# Mutating a minibinder against archaeal chorismate mutase

The target is chorismate mutase from Archaea.

Target sequence: MSLKSVREKIQKIDDQIIRLIAQRTDLAEDVLVAKKKEGTGINDEGQREVVLKRMAEAATECNLDAGAVKQLYEILIGMNIERQRELSGRGKLQQAKDPQQNSKEFQRSVN

Starting binder: NLDEEALKLFTDPAQRRIARIGISLRRYGRRLGKPMSVDEALQHLLNLAAEDGVTIDEGRLRRFAEIVFNQ

Modelled complex:
Amino acid sequence: MSLKSVREKIQKIDDQIIRLIAQRTDLAEDVLVAKKKEGTGINDEGQREVVLKRMAEAATECNLDAGAVKQLYEILIGMNIERQRELSGRGKLQQAKDPQQNSKEFQRSVN
Amino acid sequence: NLDEEALKLFTDPAQRRIARIGISLRRYGRRLGKPMSVDEALQHLLNLAAEDGVTIDEGRLRRFAEIVFNQ
């Protein structure tokens, strides 16, 4: 297999990875819809830790560096959270305008 | 596709990112049964741009919102 052929295979994989990341980030919308239906009570901090632990274990089972995969998923989780903020209108600007309501920011969900 | 034609109003990547959030906002509002008006969408996107430090022409963004949110 030539170097060119290997690089073409990697490019096809990268195309799939970016589409999956986009799909994962678009689920932020679904998370917000689900939160509206179920109300409050979703534990975002616990869910984040569950995801990171699960993916570090999956990385090990796939012969991948668990620390690197954890860092990757920290980024992916962050992208989902930022999209939720962007869609709901709850963000840094809202916090700056109303210090009293800044303590109410904790309804976002992860993954 | 009207959304992709509307996105052509912006060439700067940061401005295009703000505009793409608008397409998601339209879908989100409709799924909640609370579709956003053009004025509501424009204000939301201007607020996001300001928070992110993105300079974006309000007239051009209104034209984008009119195309996307009047569908």

All structures here are predicted, and each change in binding reflects how a model rates that variant's interface, with nothing measured.

## Round 1: R to Q at position 17, Y to A at position 28

Problem: In binder helix 2, R17 forms a salt bridge with target E86, and Y28 rests on target L32, V33 and L87. What do smaller side chains do here?

Solution: The variant underperforms the starting design in silico and has no reliable pose. Losing both a charge pair and a hydrophobic contact is the likely cause.

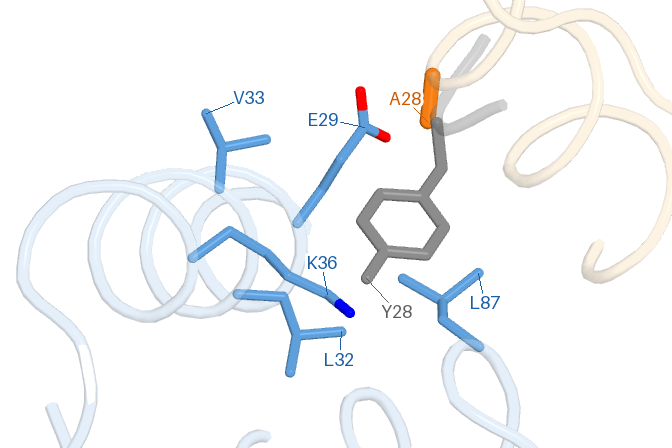
Y to A at position 28, overlaid on the parent's pose (old side chain gray, new orange), with target E29, L32, V33, K36 and L87 in blue. These views use one predicted model apiece and draw its polar contacts as dashes; the text counts only contacts that most of the models share.

## Round 2: A to E at position 14, S to Q at position 24

Problem: On the same helix, A14 has no stable partner, and S24 only grazes target E29, R83 and L87. What follows from longer polar side chains?

Solution: The pair is computed to be strongly favorable and becomes the parent. Q24 hydrogen-bonds to target D26 (backbone included), E29 and R83 and packs against E29 and L87, while binder R27 gains a salt bridge to D26. E14 finds no lasting contact, so glutamine's reach probably matters more.

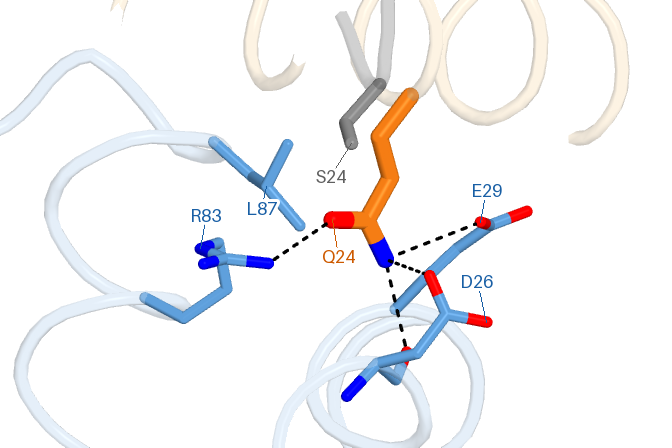
S to Q at position 24, with target D26, E29, R83 and L87.

## Round 3: H to P at position 44, D to E at position 52

Problem: In binder helix 3, H44 hydrogen-bonds to the backbone of target E86. Binder D52 sits near that same acid and pairs with target K92. How do the replacements fare?

Solution: They underperform badly in silico, leaving the placement uncertain. Proline cannot donate that hydrogen bond and may distort the helix.

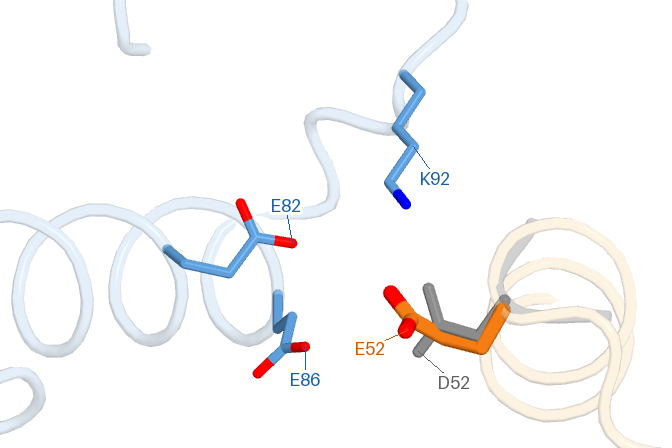
D to E at position 52 on the parent's pose, with target E82, E86 and K92.

## Round 4: Y to F at position 28, L to F at position 48

Problem: Binder Y28 covers target E29, L32, V33 and L87, while L48 in helix 3 leans on target E86. Does phenylalanine suit both sites?

Solution: The combination is computed to be highly unfavorable, with no dependable pose. The lost hydroxyl or the added bulk at 48 could be responsible.

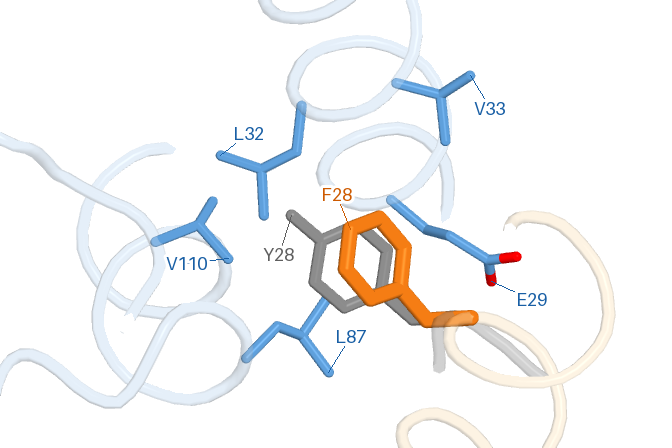
Y to F at position 28 on the parent's pose, with target E29, L32, V33 and L87.

## Round 5: R to K at position 17, E to D at position 51

Problem: Binder R17 pairs with target E86. E51, in helix 3, touches target G91 and hydrogen-bonds to the K92 backbone. Is keeping the charges enough?

Solution: In silico, the variant underperforms by a wide margin and cannot be placed reliably. Side-chain length and shape may matter alongside charge.

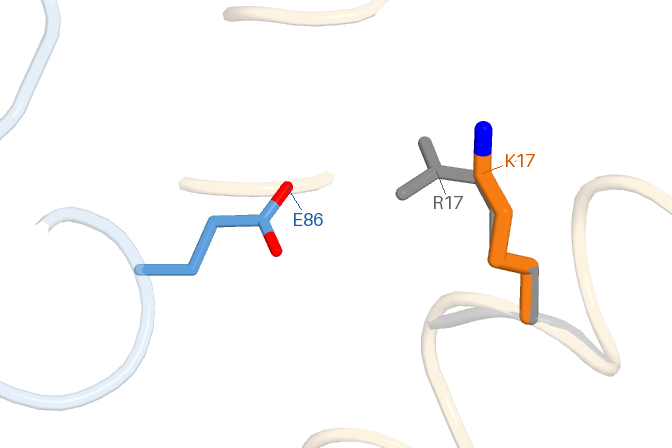
R to K at position 17 on the parent's pose, with target E86.

## Round 6: R to H at position 17, E to K at position 51

Problem: Binder R17 again starts on target E86, and binder E51 on target G91 and K92. What if their charges change?

Solution: The result is computed to be unfavorable. H17 keeps only a hydrogen bond to E86, and K51 lands near target R85. Binder I21 gains contact with target R83, but binder D52 loses target K92. Poorer electrostatics plausibly outweigh the added packing.

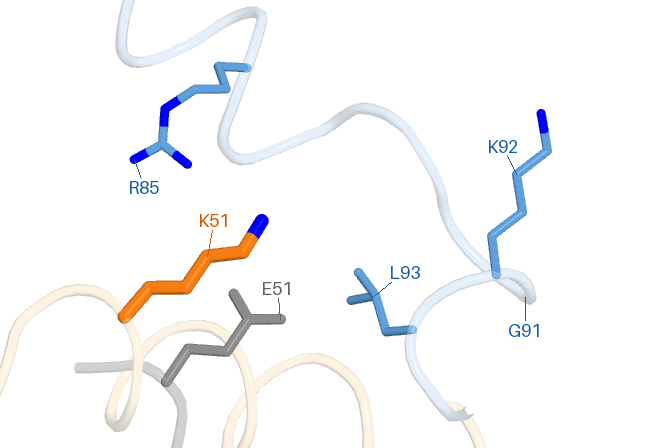
E to K at position 51, with target R85, G91, K92 and L93.

## Round 7: R to S at position 17, D to E at position 52

Problem: Binder R17 and D52 form salt bridges with target E86 and K92, respectively. What happens when one shrinks and the other grows?

Solution: This design underperforms severely in silico and yields no trustworthy pose. Serine probably leaves E86 without its countercharge while an acid remains nearby.

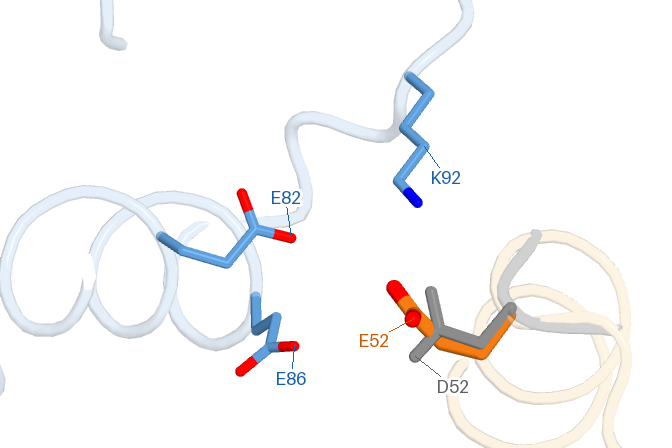
D to E at position 52 on the parent's pose, beside target E82, E86 and K92.

## Round 8: Q to R at position 24

Problem: Binder Q24 hydrogen-bonds to target D26, E29 and R83. How does a positive charge fit among them?

Solution: The mutation is computed to be very unfavorable. The pose shifts, with R24 pressing against target R83 and pairing with E86. Binder R17 loses its salt bridge, and binder R27 and Y28 stop packing against target E29. This site of mixed charges seems poorly suited to a long cation.

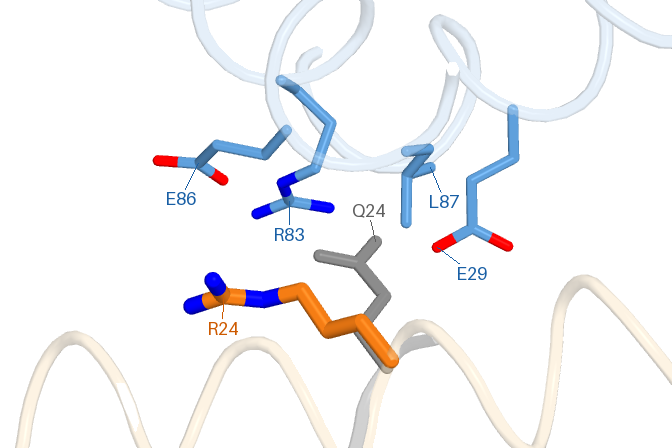
Q to R at position 24, the parent overlaid on the new pose, with target E29, R83, E86 and L87.

## Round 9: R to N at position 27, H to N at position 44

Problem: Binder R27 bridges target D26 and E29, and binder H44 bonds to the target's E86 backbone. Can asparagine stand in for both?

Solution: The variant greatly underperforms in silico, and its pose is uncertain. A short neutral amide presumably cannot replace two salt bridges, though either mutation may contribute.

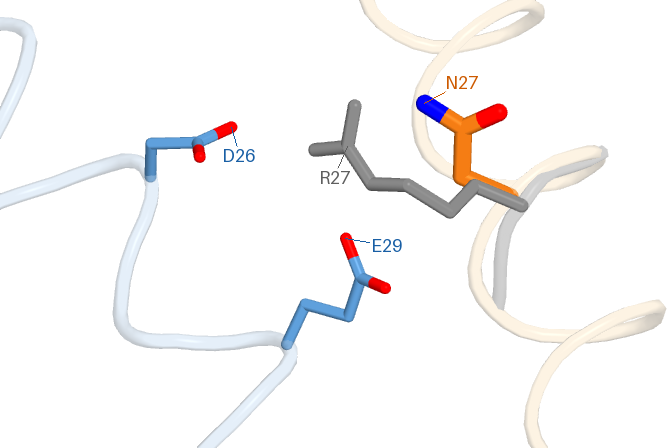
R to N at position 27 on the parent's pose, with target D26 and E29.

## Round 10: Q to N at position 24, Y to W at position 28

Problem: Binder Q24 and Y28, one turn apart, both touch target E29 and L87. What do a shorter amide and a larger ring do?

Solution: Together they are computed to be sharply unfavorable, without a credible pose. Asparagine may fall short of glutamine's partners, or tryptophan may crowd the patch.

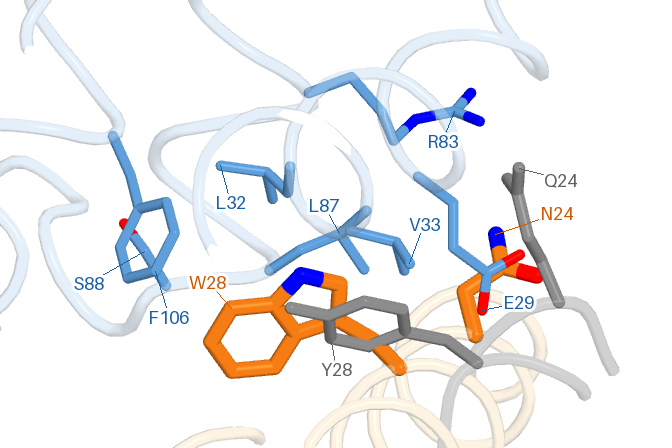
Y to W at position 28 and Q to N at position 24, with target E29, L32, V33, R83 and L87.

## Round 11: L to Q at position 32

Problem: Binder L32, late in helix 2, lies against target K36. Does a polar side chain work there?

Solution: This single mutation underperforms heavily in silico, and no clear pose emerges. The position may need a hydrophobic residue, either for the interface or for the binder's own fold.

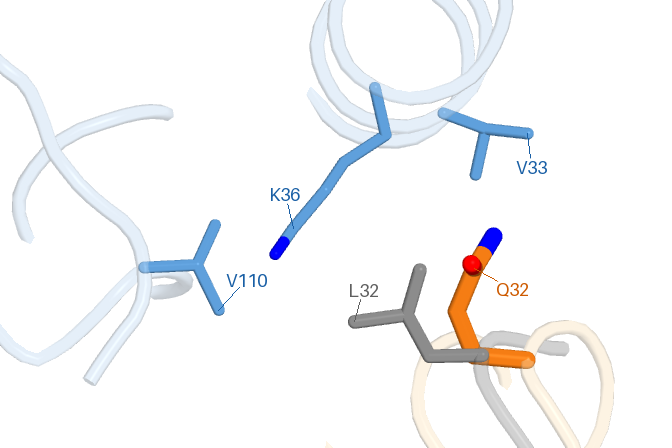
L to Q at position 32 on the parent's pose, with target V33, K36 and V110.

## Round 12: E to P at position 51

Problem: Binder E51 meets the target's loop at G91 and K92. How does proline behave here?

Solution: It is computed to be deeply unfavorable, with the placement unresolved. Proline lacks a backbone NH and probably disrupts helix 3.

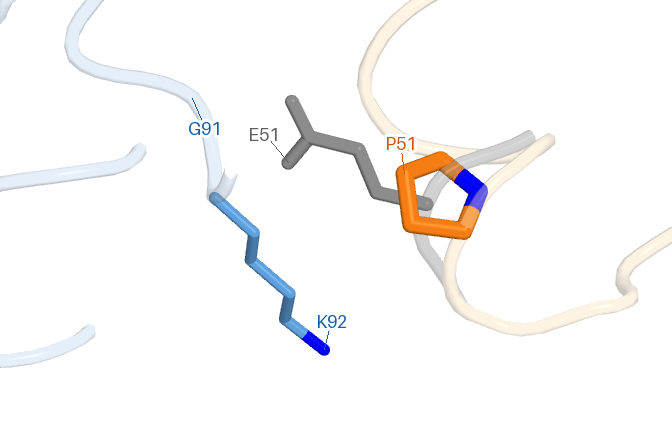
E to P at position 51 on the parent's pose, with target G91 and K92.

## Round 13: Y to I at position 28, E to G at position 51

Problem: Binder Y28 spans target E29, L32, V33 and L87, and binder E51 reaches target G91 and K92. What does trimming both do?

Solution: In silico the pair underperforms markedly, with no reliable pose. Isoleucine may cover less than the ring does, and glycine may loosen helix 3.

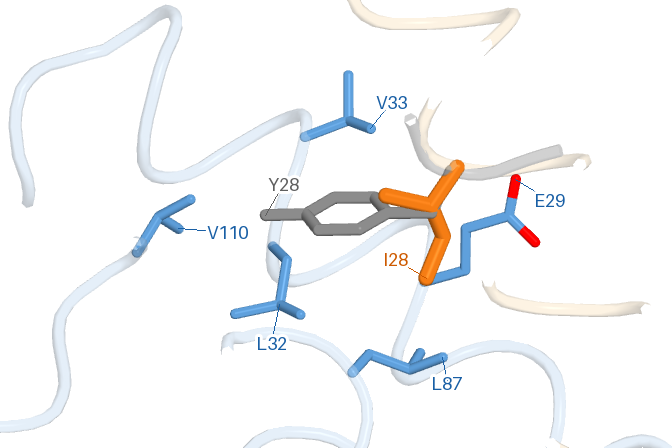
Y to I at position 28 on the parent's pose, with target E29, L32, V33 and L87.

## Round 14: L to N at position 25, Y to W at position 28

Problem: Binder L25 and Y28 share target L87. How does that patch take an amide and an indole?

Solution: The change is computed to be strongly unfavorable, and the model cannot settle on a pose. A polar group against leucine, an oversized ring, or both could explain it.

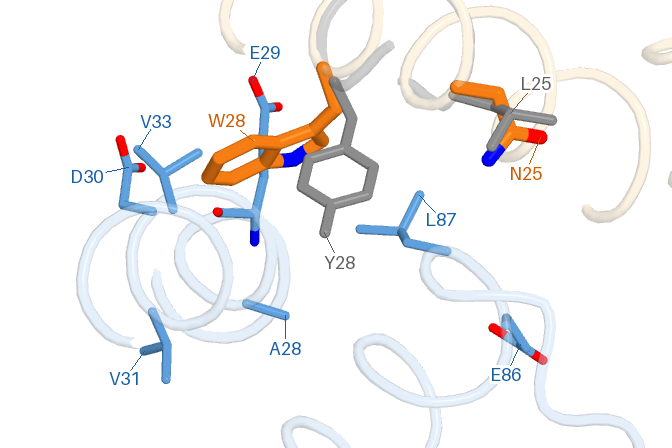
Y to W at position 28 and L to N at position 25 on the parent's pose, with target E29, V33, E86 and L87.

## Round 15: D to K at position 52

Problem: Binder D52 pairs with target K92 but sits near the like-charged E86. What does reversing its charge do?

Solution: The variant outperforms in silico and becomes the parent. K52 forms salt bridges with target E82 and E86 and packs along E86. Turning repulsion into attraction apparently more than repays the lost pairing.

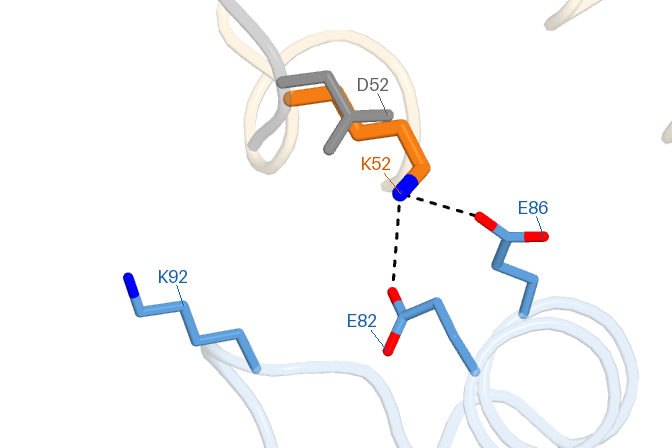
D to K at position 52, with target E82, E86 and K92.

## Round 16: Q to R at position 24, E to N at position 51

Problem: Binder Q24 still bonds to target D26, E29 and R83, while binder E51 now lacks a consistent partner. How does this parent respond?

Solution: The pair is computed to be unfavorable. R24 bridges to target D26 but sits near R83, which binder I21 now touches. N51 only brushes target G91, K92 and Q94. Losing glutamine's hydrogen bonds is the likely cost.

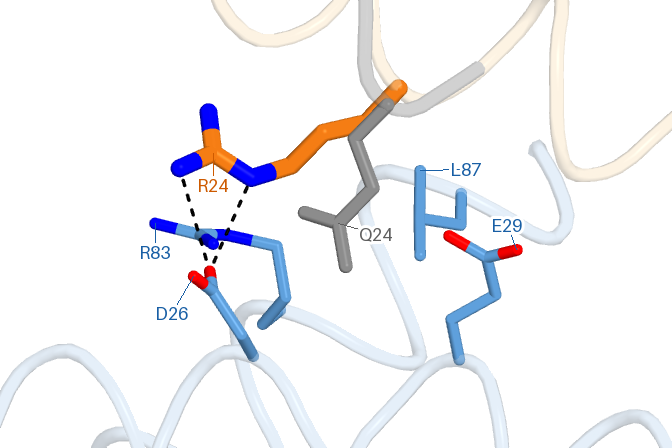
Q to R at position 24, with target D26, E29, R83 and L87.

## Round 17: Y to H at position 28, H to N at position 44

Problem: Binder Y28 rests on target E29, L32, V33 and L87, and binder H44 holds the target's E86 backbone. Can smaller polar residues fill these roles?

Solution: They underperform substantially in silico, leaving no dependable pose. Histidine may be too small and polar for the patch, and asparagine may miss the backbone.

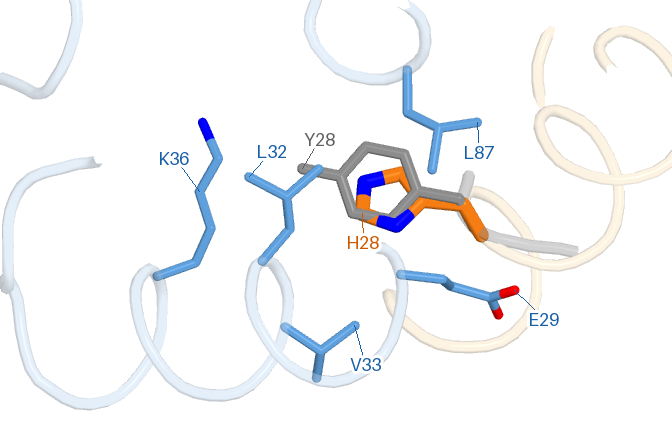
Y to H at position 28 on the parent's pose, with target E29, L32, V33, K36 and L87.

## Round 18: G to M at position 29, G to D at position 59

Problem: Binder G29 in helix 2 and G59 in helix 4 make no regular target contact. Does adding side chains matter?

Solution: It is computed to be highly unfavorable, and the pose becomes uncertain. Contacts do not explain this; the binder's own packing may suffer.

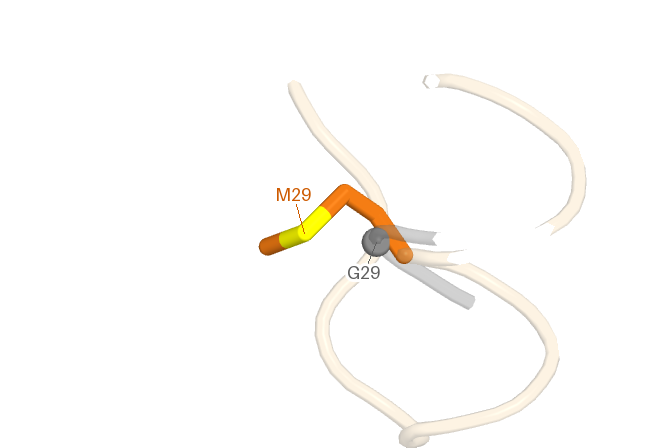
G to M at position 29 on the parent's pose, with no target residue near enough to draw.

## Round 19: L to I at position 32, K to E at position 34

Problem: Binder L32 touches target K36, while K34, in a binder loop, has no stable partner. What do an isomer and a charge reversal bring?

Solution: The design outperforms its parent in silico, and both mutations stay. I32 only skims target V33, but E34 forms a salt bridge with target K36. That bridge may drive the gain, although neither mutation is tested alone.

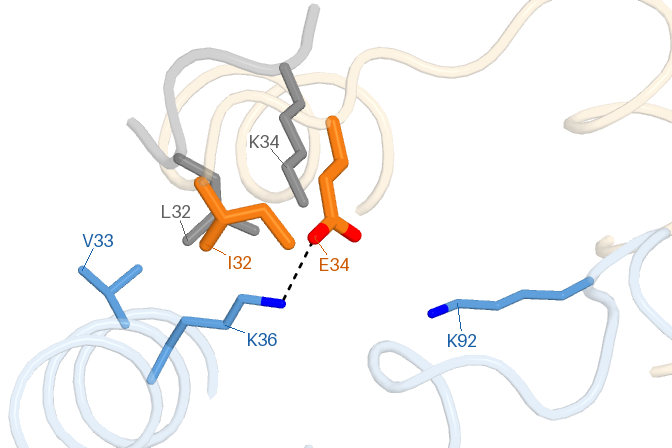
L to I at position 32 and K to E at position 34, with target V33, K36 and K92.

## The final design

The best design, from round 19, carries E14, Q24, I32, E34 and K52. It far outperforms the start in silico, with a confidently predicted interface.

Final binder: NLDEEALKLFTDPEQRRIARIGIQLRRYGRRIGEPMSVDEALQHLLNLAAEKGVTIDEGRLRRFAEIVFNQ

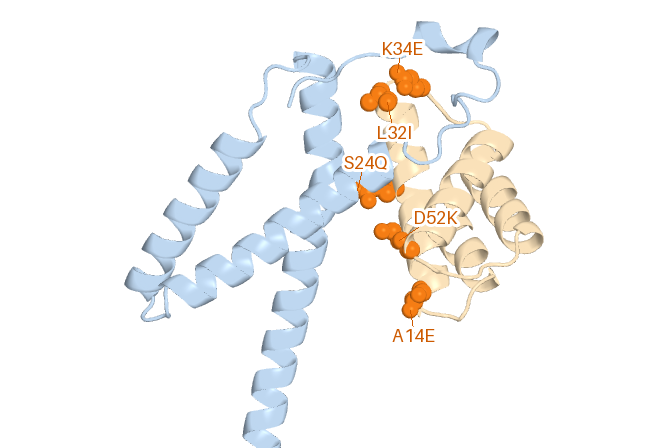
The final complex, with the target pale blue, the binder pale orange and the mutated side chains as orange spheres.

## What this target wants from a binder

The predictions favor glutamine at binder position 24, neutral and long enough to bond with target D26, E29 and R83. Beside it, binder L25 and Y28 cover the hydrophobic patch of target L32, V33 and L87. Every replacement of Y28 or R17 underperforms in silico, though always alongside another mutation.

Around this center, the models favor complementary charges. Binder R27 and R31 face target E29 and D30, binder R17 and K52 face the target's E82 and E86 patch, and binder E34 and E51 meet target K36 and R85. Binder I21 and L48 pack against target E86, while binder H44 bonds to its backbone.

The predictions argue against arginine at binder position 24, an acid at 52, a polar residue such as glutamine at 32, proline in helix 3, and enlarging the glycines at 29 and 59 together.